# Substitutions in a minibinder against a Kineococcus diphosphokinase

The target was 2-amino-4-hydroxy-6-hydroxymethyldihydropteridine diphosphokinase from Kineococcus.

Target sequence: MRGVLALGANTGDRAANLHAALAALDALDGLDVEAVSSFVETAPVGAVPDQPDFLNAVALVRTTLDPHALLRACHAVEAAVGLDRASKVPDGPRPIDVDVVTLGDVVLDEDGLVLPHPRARERAFVLGPWLELDPDAELPGPRGGRVADLLARVAP

Starting binder: SAEARERRRLIAKSLRTSMFLLKFIEQKMKRKGATEEIRRIYAELSARYEAYKAAFAASGGEVEKDVKLLEEARALLAEVRRLQARVQ

The two are predicted to dock like this:
């Protein structure tokens, strides 16, 4: 099954952190990183002042993991690269963040996991790199659509 | 066969992991500098990676070539991990 992951880093050696996370993801049994977008620099969003710009990327993966197992794998990779989730501030600085954007056409809204990622449709730093890897990309679900169309709305 | 497909999957995975780690090492060298020895080892491992990637694409799934290539890809990954540990 094909999935889309979004990665971000804005503290430490951001590019090294992204590459370390990709290596750790690809090393996992049942998970293969098939493609990675260019790394793009984006301004931080939210209320936390004076934090550094993010470096963002999207990865296309192939996996045999179910949605919750994939999420746990992403959290394990974050911890391995140095994220302390207990101190994580929403939209705040982090050495690495690995989010599940999609897993096939799965639509899921359970405690601790929403697929597709509920904010992906509004994030150019997800939609742009994803479109780079797959010009025909589509976000599944009732609030989905062609990634190209979604990107045009948020980054005119 | 299933065994041949799995072997090719394992070769590809070893090479991809090596590629990501070589990019990590490159970033560390750019930001912190590196000794001549470390730069030389990096160049050698990068050249081996490119050679094995080309051999993987060219093998056409031939069993004996892929058995050897899996051993080589695993040895490369082990050396790349040792280099990773040496950069700071």
């Amino acid at each position: 099954m094909r999935g889309v992951l979004a990665l971000g880093a804005n503290t430490g050696d951001r590019a090294a952190n992204l590459h370390a996370a990709l290596a750790a993801l690809d090393a996992l049994d049942g998970l293969d990183v098939e493609a990675v977008s260019s790394f793009v620099e984006t301004a931080p969003v939210g209320a936390v002042p004076d934090q550094p710009d993010f470096l963002n990327a999207v990865a296309l993966v192939r996996t045999t993991l179910d949605p919750h197992a994939l999420l746990r794998a992403c959290h394990a990779v974050e911890a391995a690269v140095g994220l302390d989730r207990a101190s994580k501030v929403p939209d705040g600085p982090r050495p690495i963040d690995v989010d599940v954007v999609t897993l096939g056409d799965v639509v899921l809204d359970e405690d601790g996991l929403v697929l597709p990622h509920p904010r992906a449709r509004e994030r150019a730093f997800v939609l742009g790199p994803w479109l780079e890897l797959d010009p025909d990309a589509e976000l599944p679900g009732p609030r989905g659509g062609r990634v190209a169309d979604l990107l045009a709305r948020v980054a005119p | 066969s299933a065994e041949a497909r799995e072997r090719r999957r394992l070769i590809a995975k070893s090479l991809r992991t090596s590629m990501f780690l070589l990019k990590f090492i490159e970033q560390k060298m750019k930001r912190k500098g590196a000794t001549e020895e470390i730069r030389r080892i990096y160049a050698e491992l990068s050249a081996r990676y490119e050679a094995y990637k080309a051999a993987f694409a060219a093998s056409g799934g031939e069993v004996e070539k892929d058995v050897k290539l899996l051993e080589e890809a695993r040895a490369l990954l082990a050396e790349v991990r040792r280099l990773q540990a040496r950069v700071q």

Nothing here was measured; every structure and outcome came from computational prediction.

## 1. Lysine 28 to methionine

Should the binder carry lysine 28 to methionine, its affinity was predicted to rise sharply. The starting design had no reliable placement on the target, whereas this mutant docked with Met28, in its first helix, against the target's Arg85. Exchanging a positive side chain for a flexible, nonpolar one may have relieved repulsion from that arginine. The mutant became the incumbent.

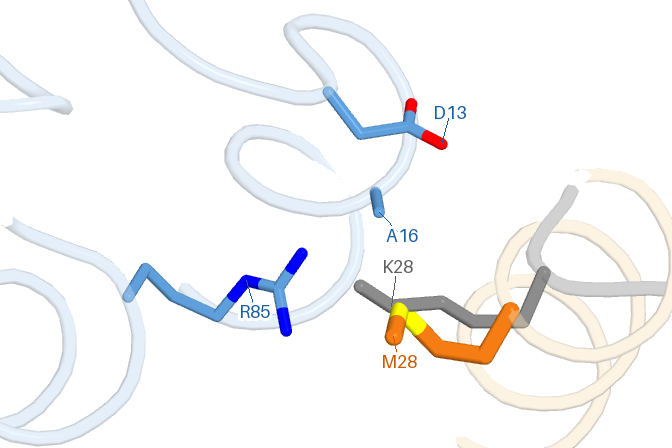
Lysine 28 to methionine, with the old side chain in gray, the new one in orange and target Asp13, Ala16 and Arg85 in blue. In every panel, a dashed line is a polar contact in that particular model; the discussion ignores those that don't recur across predictions.

## 2. Threonine 17 to lysine, methionine 28 to alanine, arginine 31 to isoleucine

Given these first-helix substitutions, the binder was expected to bind far worse. In the incumbent, Thr17 hydrogen-bonded to target Asp26, Met28 leaned on target Arg85, and Arg31 formed a salt bridge with target Asp13. The mutant had no dependable binding mode, and the blame could not be divided among the changes.

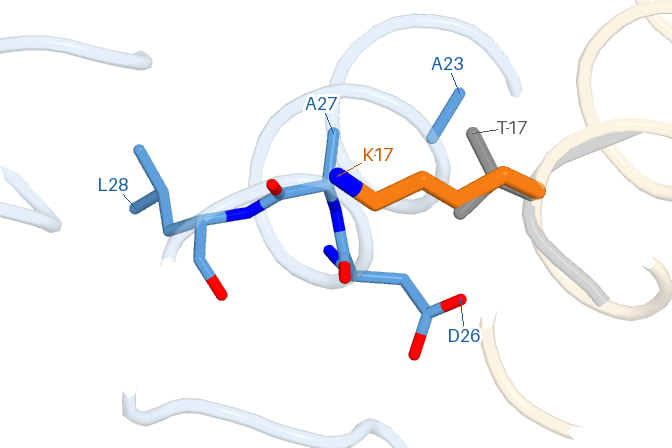
Threonine 17 to lysine, overlaid on the incumbent's pose beside target Ala23, Asp26, Ala27 and Leu28.

## 3. Lysine 13 to glutamate, phenylalanine 20 to leucine, glutamine 88 to arginine

Our model estimated that this trio greatly diminished binding, leaving the docking uncertain. The binder's Lys13 had paired with target Asp32 and hydrogen-bonded to the backbone of target Asp26, Leu28 and Leu31, a setting probably hostile to glutamate. Further along the first helix, Phe20 had covered target Leu22, Ala23, Asp26, Val33 and Val36, a mostly nonpolar patch that leucine might fill less well. The binder's terminal Gln88 had only grazed target Asp84.

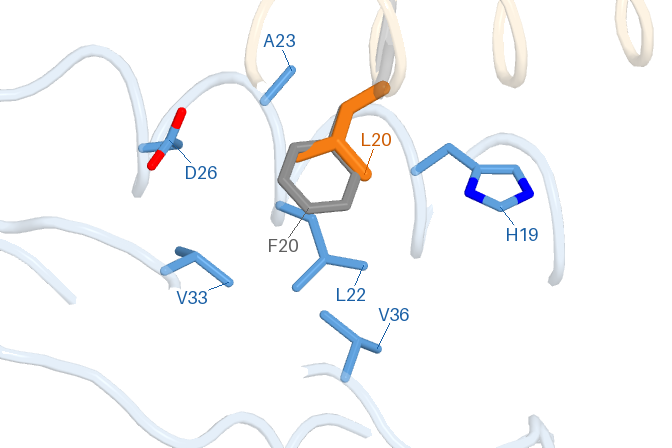
Phenylalanine 20 to leucine, overlaid on the incumbent's pose with target His19, Leu22, Ala23, Asp26, Val33 and Val36.

## 4. Glutamate 62 to aspartate

What glutamate 62 to aspartate produced was essentially unaltered predicted binding. This binder loop position kept its charge and made no lasting contact with the target in either form. The incumbent stayed.

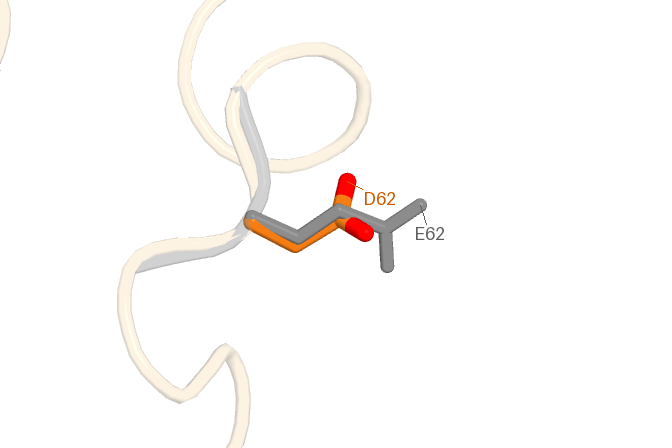
Glutamate 62 to aspartate, with no target residue near enough to draw.

## 5. Arginine 16 to leucine, arginine 31 to leucine

Should the binder carry both leucines, its affinity was predicted to fall steeply. Its Arg16, in the first helix, had formed salt bridges with target Asp26 and Asp32 and a hydrogen bond to the backbone of target Val33, while its Arg31 had paired with target Asp13. Leucine can make none of those bonds, which plausibly explained why no convincing complex emerged.

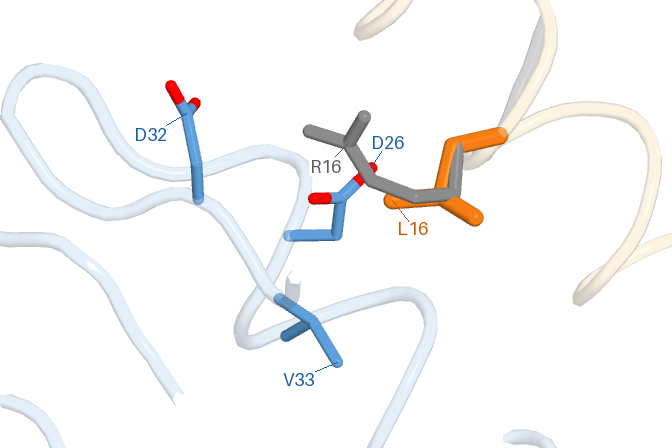
Arginine 16 to leucine, overlaid on the incumbent's pose near target Asp26, Asp32 and Val33.

## 6. Glutamine 88 to histidine

Given glutamine 88 to histidine, the binder was expected to bind worse. Its last residue now rested against target Asp84, which the glutamine had only brushed. The closer contact did not explain the decline, and Gln88 was kept.

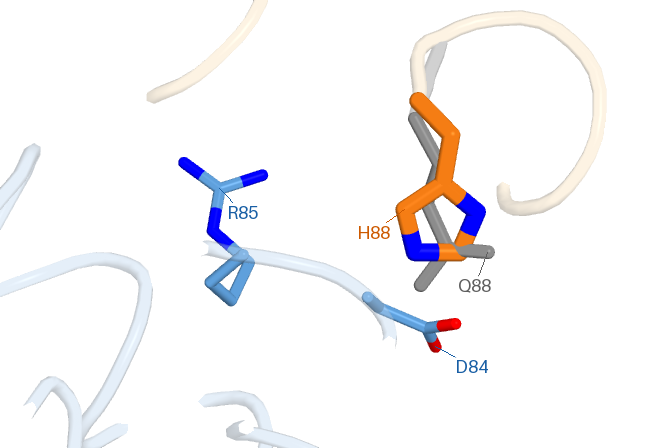
Glutamine 88 to histidine, beside target Asp84 and Arg85.

## 7. Arginine 9 to lysine

Our model estimated that arginine 9 to lysine severely diminished binding. Early in the binder's first helix, Arg9 had formed a salt bridge with target Asp32. Lysine preserved the charge, yet the mutant could not be placed reliably. Arginine's longer reach and broader hydrogen-bonding group may have mattered, though the contact alone hardly accounted for so large a loss.

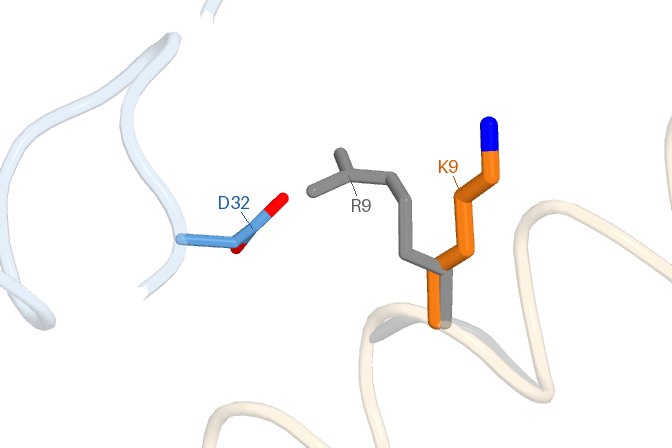
Arginine 9 to lysine, near target Asp32.

## 8. Phenylalanine 20 to tyrosine, glutamine 27 to histidine

What this pair produced was tighter predicted binding. The binder's Tyr20 covered the same patch as phenylalanine and added a hydrogen bond to the backbone of target Val33. On the same helix, His27 kept glutamine's contacts with target Ala15 and Ala16, extended them to Asp13 and His19, and hydrogen-bonded to that aspartate.

Nearby, binder Thr17 gained contact with target Ala27, binder Phe24 met target His19, and binder Arg16 shifted its packing from target Val33 to Asp32. Either substitution could have driven the gain, and both passed into the new incumbent.

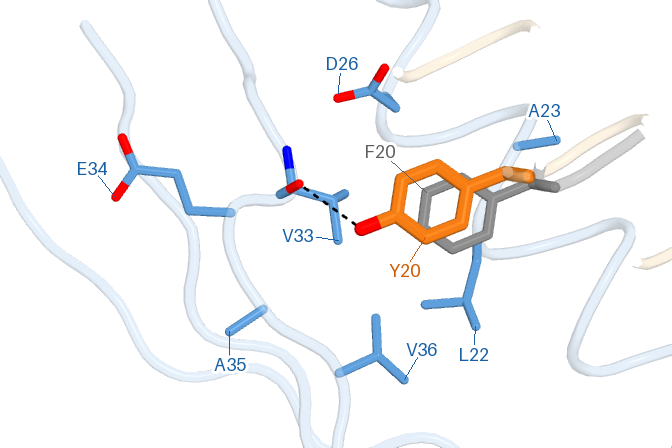
Phenylalanine 20 to tyrosine, among target Leu22, Ala23, Asp26, Val33, Glu34, Ala35 and Val36.

## 9. Arginine 9 to methionine, threonine 17 to isoleucine, leucine 21 to alanine

Should the binder carry these substitutions, its affinity was predicted to plunge. Its Arg9 had only skimmed target Asp32 in this incumbent, but its Thr17 had hydrogen-bonded to target Asp26 and its Leu21 had lain against target Ala23. Isoleucine lacks threonine's hydroxyl and alanine offers little packing surface, so several losses may have combined to leave the docking unresolved.

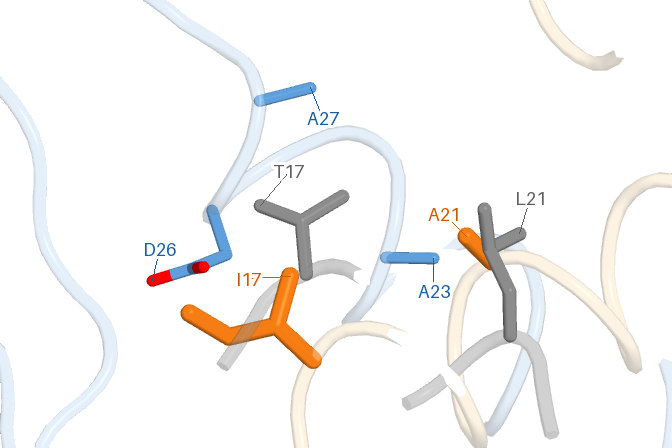
Threonine 17 to isoleucine and leucine 21 to alanine, with target Ala23, Asp26 and Ala27.

## 10. Lysine 13 to arginine, tyrosine 20 to glutamine, glutamine 88 to leucine

Given these changes, the binder was expected to bind much worse, and it found no trustworthy position. Glutamine removed the binder's ring from the nonpolar patch, while arginine may have fitted poorly where Lys13 had bonded to the target's backbone. Binder Gln88 had made only glancing contact with target Asp84 and Arg85. No single cause was isolated.

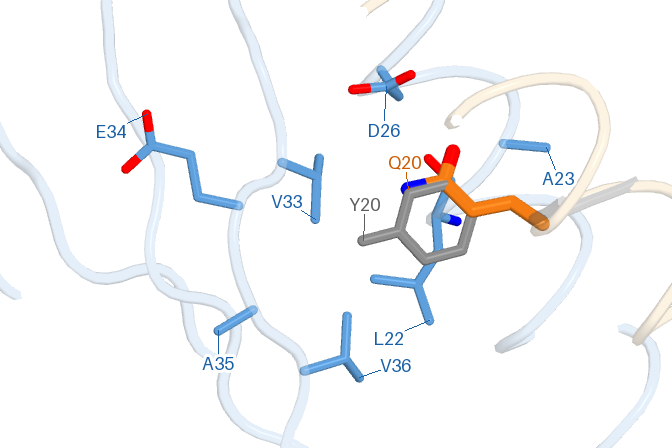
Tyrosine 20 to glutamine, overlaid on the incumbent's pose with target Leu22, Ala23, Asp26, Val33, Glu34, Ala35 and Val36.

## 11. Arginine 9 to glutamate, arginine 16 to histidine

Our model estimated that these substitutions greatly diminished binding. The binder adopted a different pose, with Glu9 against target Ala43 and His16 against target Val40. Losing positive charge opposite target Asp26 and Asp32, and adding a negative one, probably made the original arrangement less attractive.

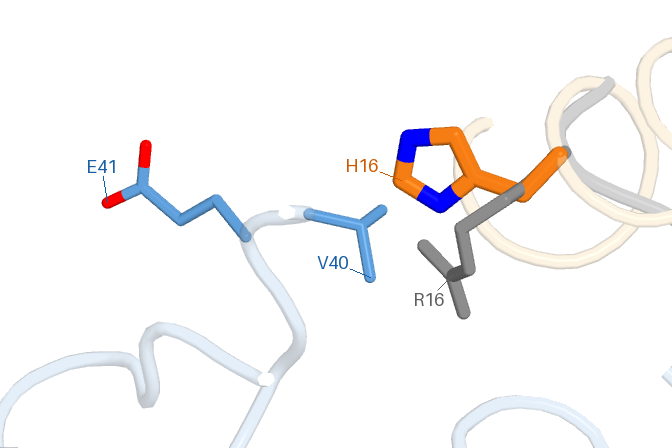
Arginine 16 to histidine, with the incumbent overlaid on the mutant's pose near target Val40 and Glu41.

## 12. Tyrosine 20 to isoleucine, histidine 27 to serine, methionine 28 to tyrosine

What this combination produced was far weaker predicted binding, with no well-defined complex. Isoleucine lacked the flat ring of binder Tyr20, and serine was probably too short to span target Asp13, Ala15, Ala16 and His19 as His27 had. Binder Met28 had lightly touched target Asp13, Ala16 and Arg85, and the effect of a ring there could not be separated from the rest.

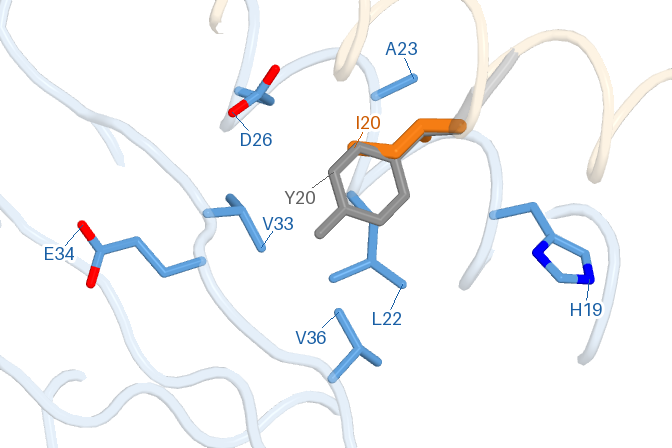
Tyrosine 20 to isoleucine, overlaid on the incumbent's pose with target His19, Leu22, Ala23, Asp26, Val33, Glu34 and Val36.

## 13. Arginine 9 to glutamine, tyrosine 20 to arginine, methionine 28 to valine

Should the binder carry this set, its affinity was predicted to drop sharply. Its placement became uncertain. Because binder Arg9 and Met28 had made only marginal contacts, suspicion fell on the charge replacing Tyr20 over a largely nonpolar surface. Still, single substitutions at both other positions had already had large effects.

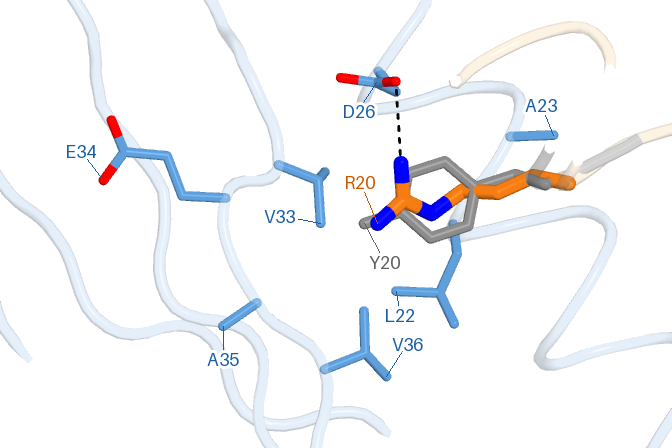
Tyrosine 20 to arginine, among target Leu22, Ala23, Asp26, Val33, Glu34, Ala35 and Val36.

## 14. Arginine 16 to leucine

Given arginine 16 to leucine alone, the binder was expected to bind far worse. This position's salt bridges to target Asp26 and Asp32 vanished and the pose changed, leaving Leu16 loosely beside target Val40, Thr42, Ala124 and Phe125. This suggested that Arg16 helped anchor the helix at the acidic site.

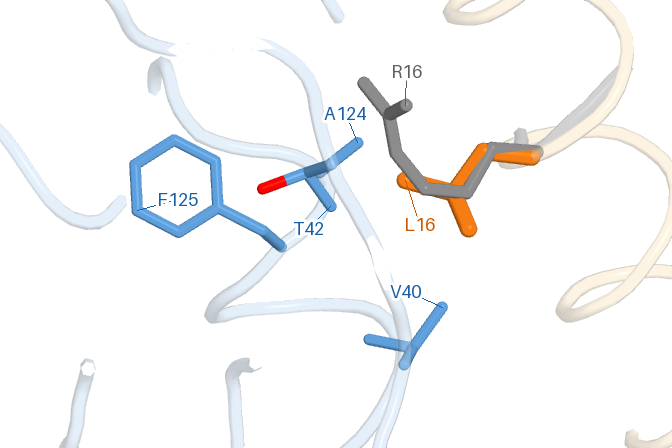
Arginine 16 to leucine, with the incumbent overlaid on the mutant's pose near target Val40, Thr42, Ala124 and Phe125.

## 15. Arginine 16 to isoleucine

Our model estimated that arginine 16 to isoleucine heavily diminished binding. The binder again docked differently, with Ile16 against target Thr42. Nonpolar bulk apparently could not replace a charged group reaching the target's aspartates.

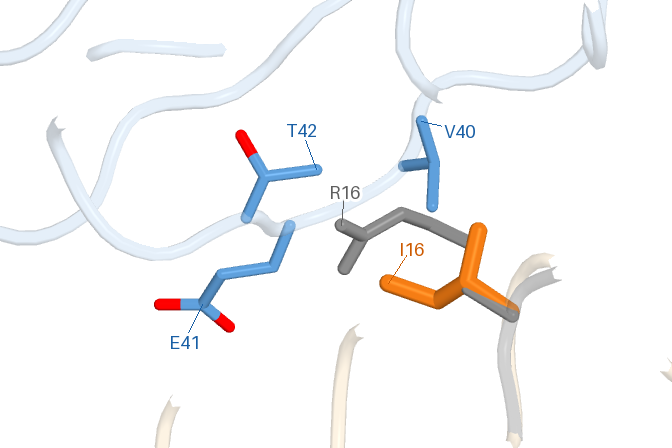
Arginine 16 to isoleucine, with the incumbent overlaid on the mutant's pose near target Val40, Glu41 and Thr42.

## 16. Tyrosine 20 to phenylalanine, leucine 21 to isoleucine, arginine 31 to serine

What these substitutions produced was tighter predicted binding, and all were kept. Binder Phe20 retained the ring's packing but gave up the hydrogen bond to target Val33. Binder Ile21 touched target Ala23 more faintly than leucine had, and binder Ser31 made a hydrogen bond to target Asp13 in place of a salt bridge. These contacts did not explain the gain, though they indicated that tyrosine's hydroxyl was dispensable here.

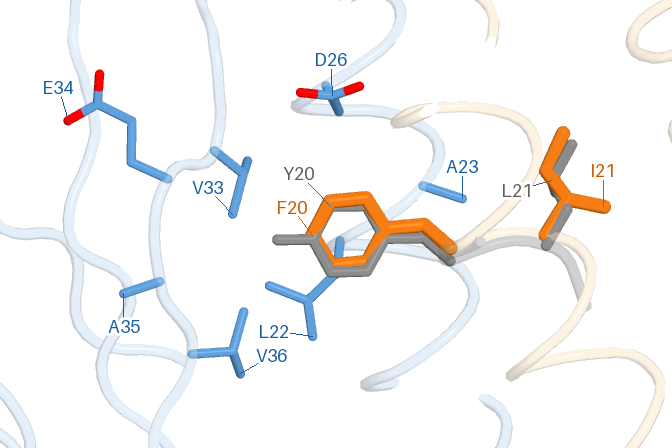
Tyrosine 20 to phenylalanine and leucine 21 to isoleucine, with target Leu22, Ala23, Asp26, Val33, Glu34, Ala35 and Val36.

## What this target wanted

Mutant 16 was the best design overall, with a confidently modelled interface and far better predicted binding than the start. It differed from that start by carrying Ile21, His27, Met28 and Ser31.

Final binder: SAEARERRRLIAKSLRTSMFILKFIEHMMKSKGATEEIRRIYAELSARYEAYKAAFAASGGEVEKDVKLLEEARALLAEVRRLQARVQ

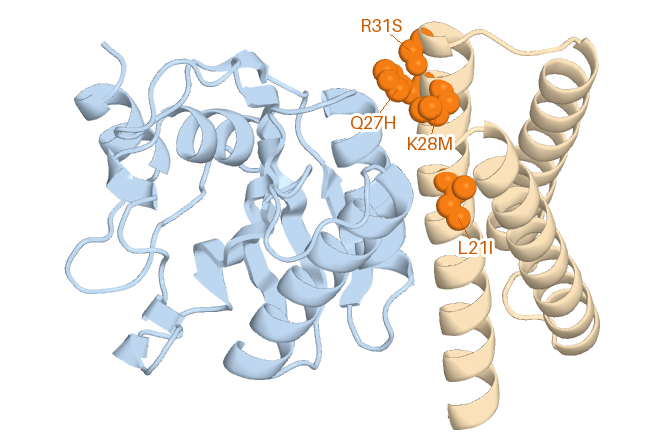
The final complex, with the target in pale blue, the binder in pale orange and side chains that differ from the start as orange spheres.

The predictions favored a first helix that met the target's Asp26 and Asp32 with positive charge and hydrogen-bond donors, supplied by binder Lys13, Arg16 and Thr17. Single substitutions supported keeping arginine at binder positions 16 and 9, although Arg9 was not a main contact in the final complex.

Mid-helix, they favored an aromatic ring, phenylalanine or tyrosine, at binder position 20 over target Leu22, Ala23, Val33 and Val36, alongside binder Phe24 against target Ala16, His19, Ala20 and Arg85. Further on, the binder's polar His27 and Ser31 hydrogen-bonded to target Asp13, and methionine was preferred to lysine at binder position 28.

The predictions disfavored leucine or isoleucine at binder position 16, lysine at 9 and histidine at 88. Mutants that gave up Lys13, Thr17 or the ring at position 20 also fared badly, but each carried other substitutions, so those warnings were less certain.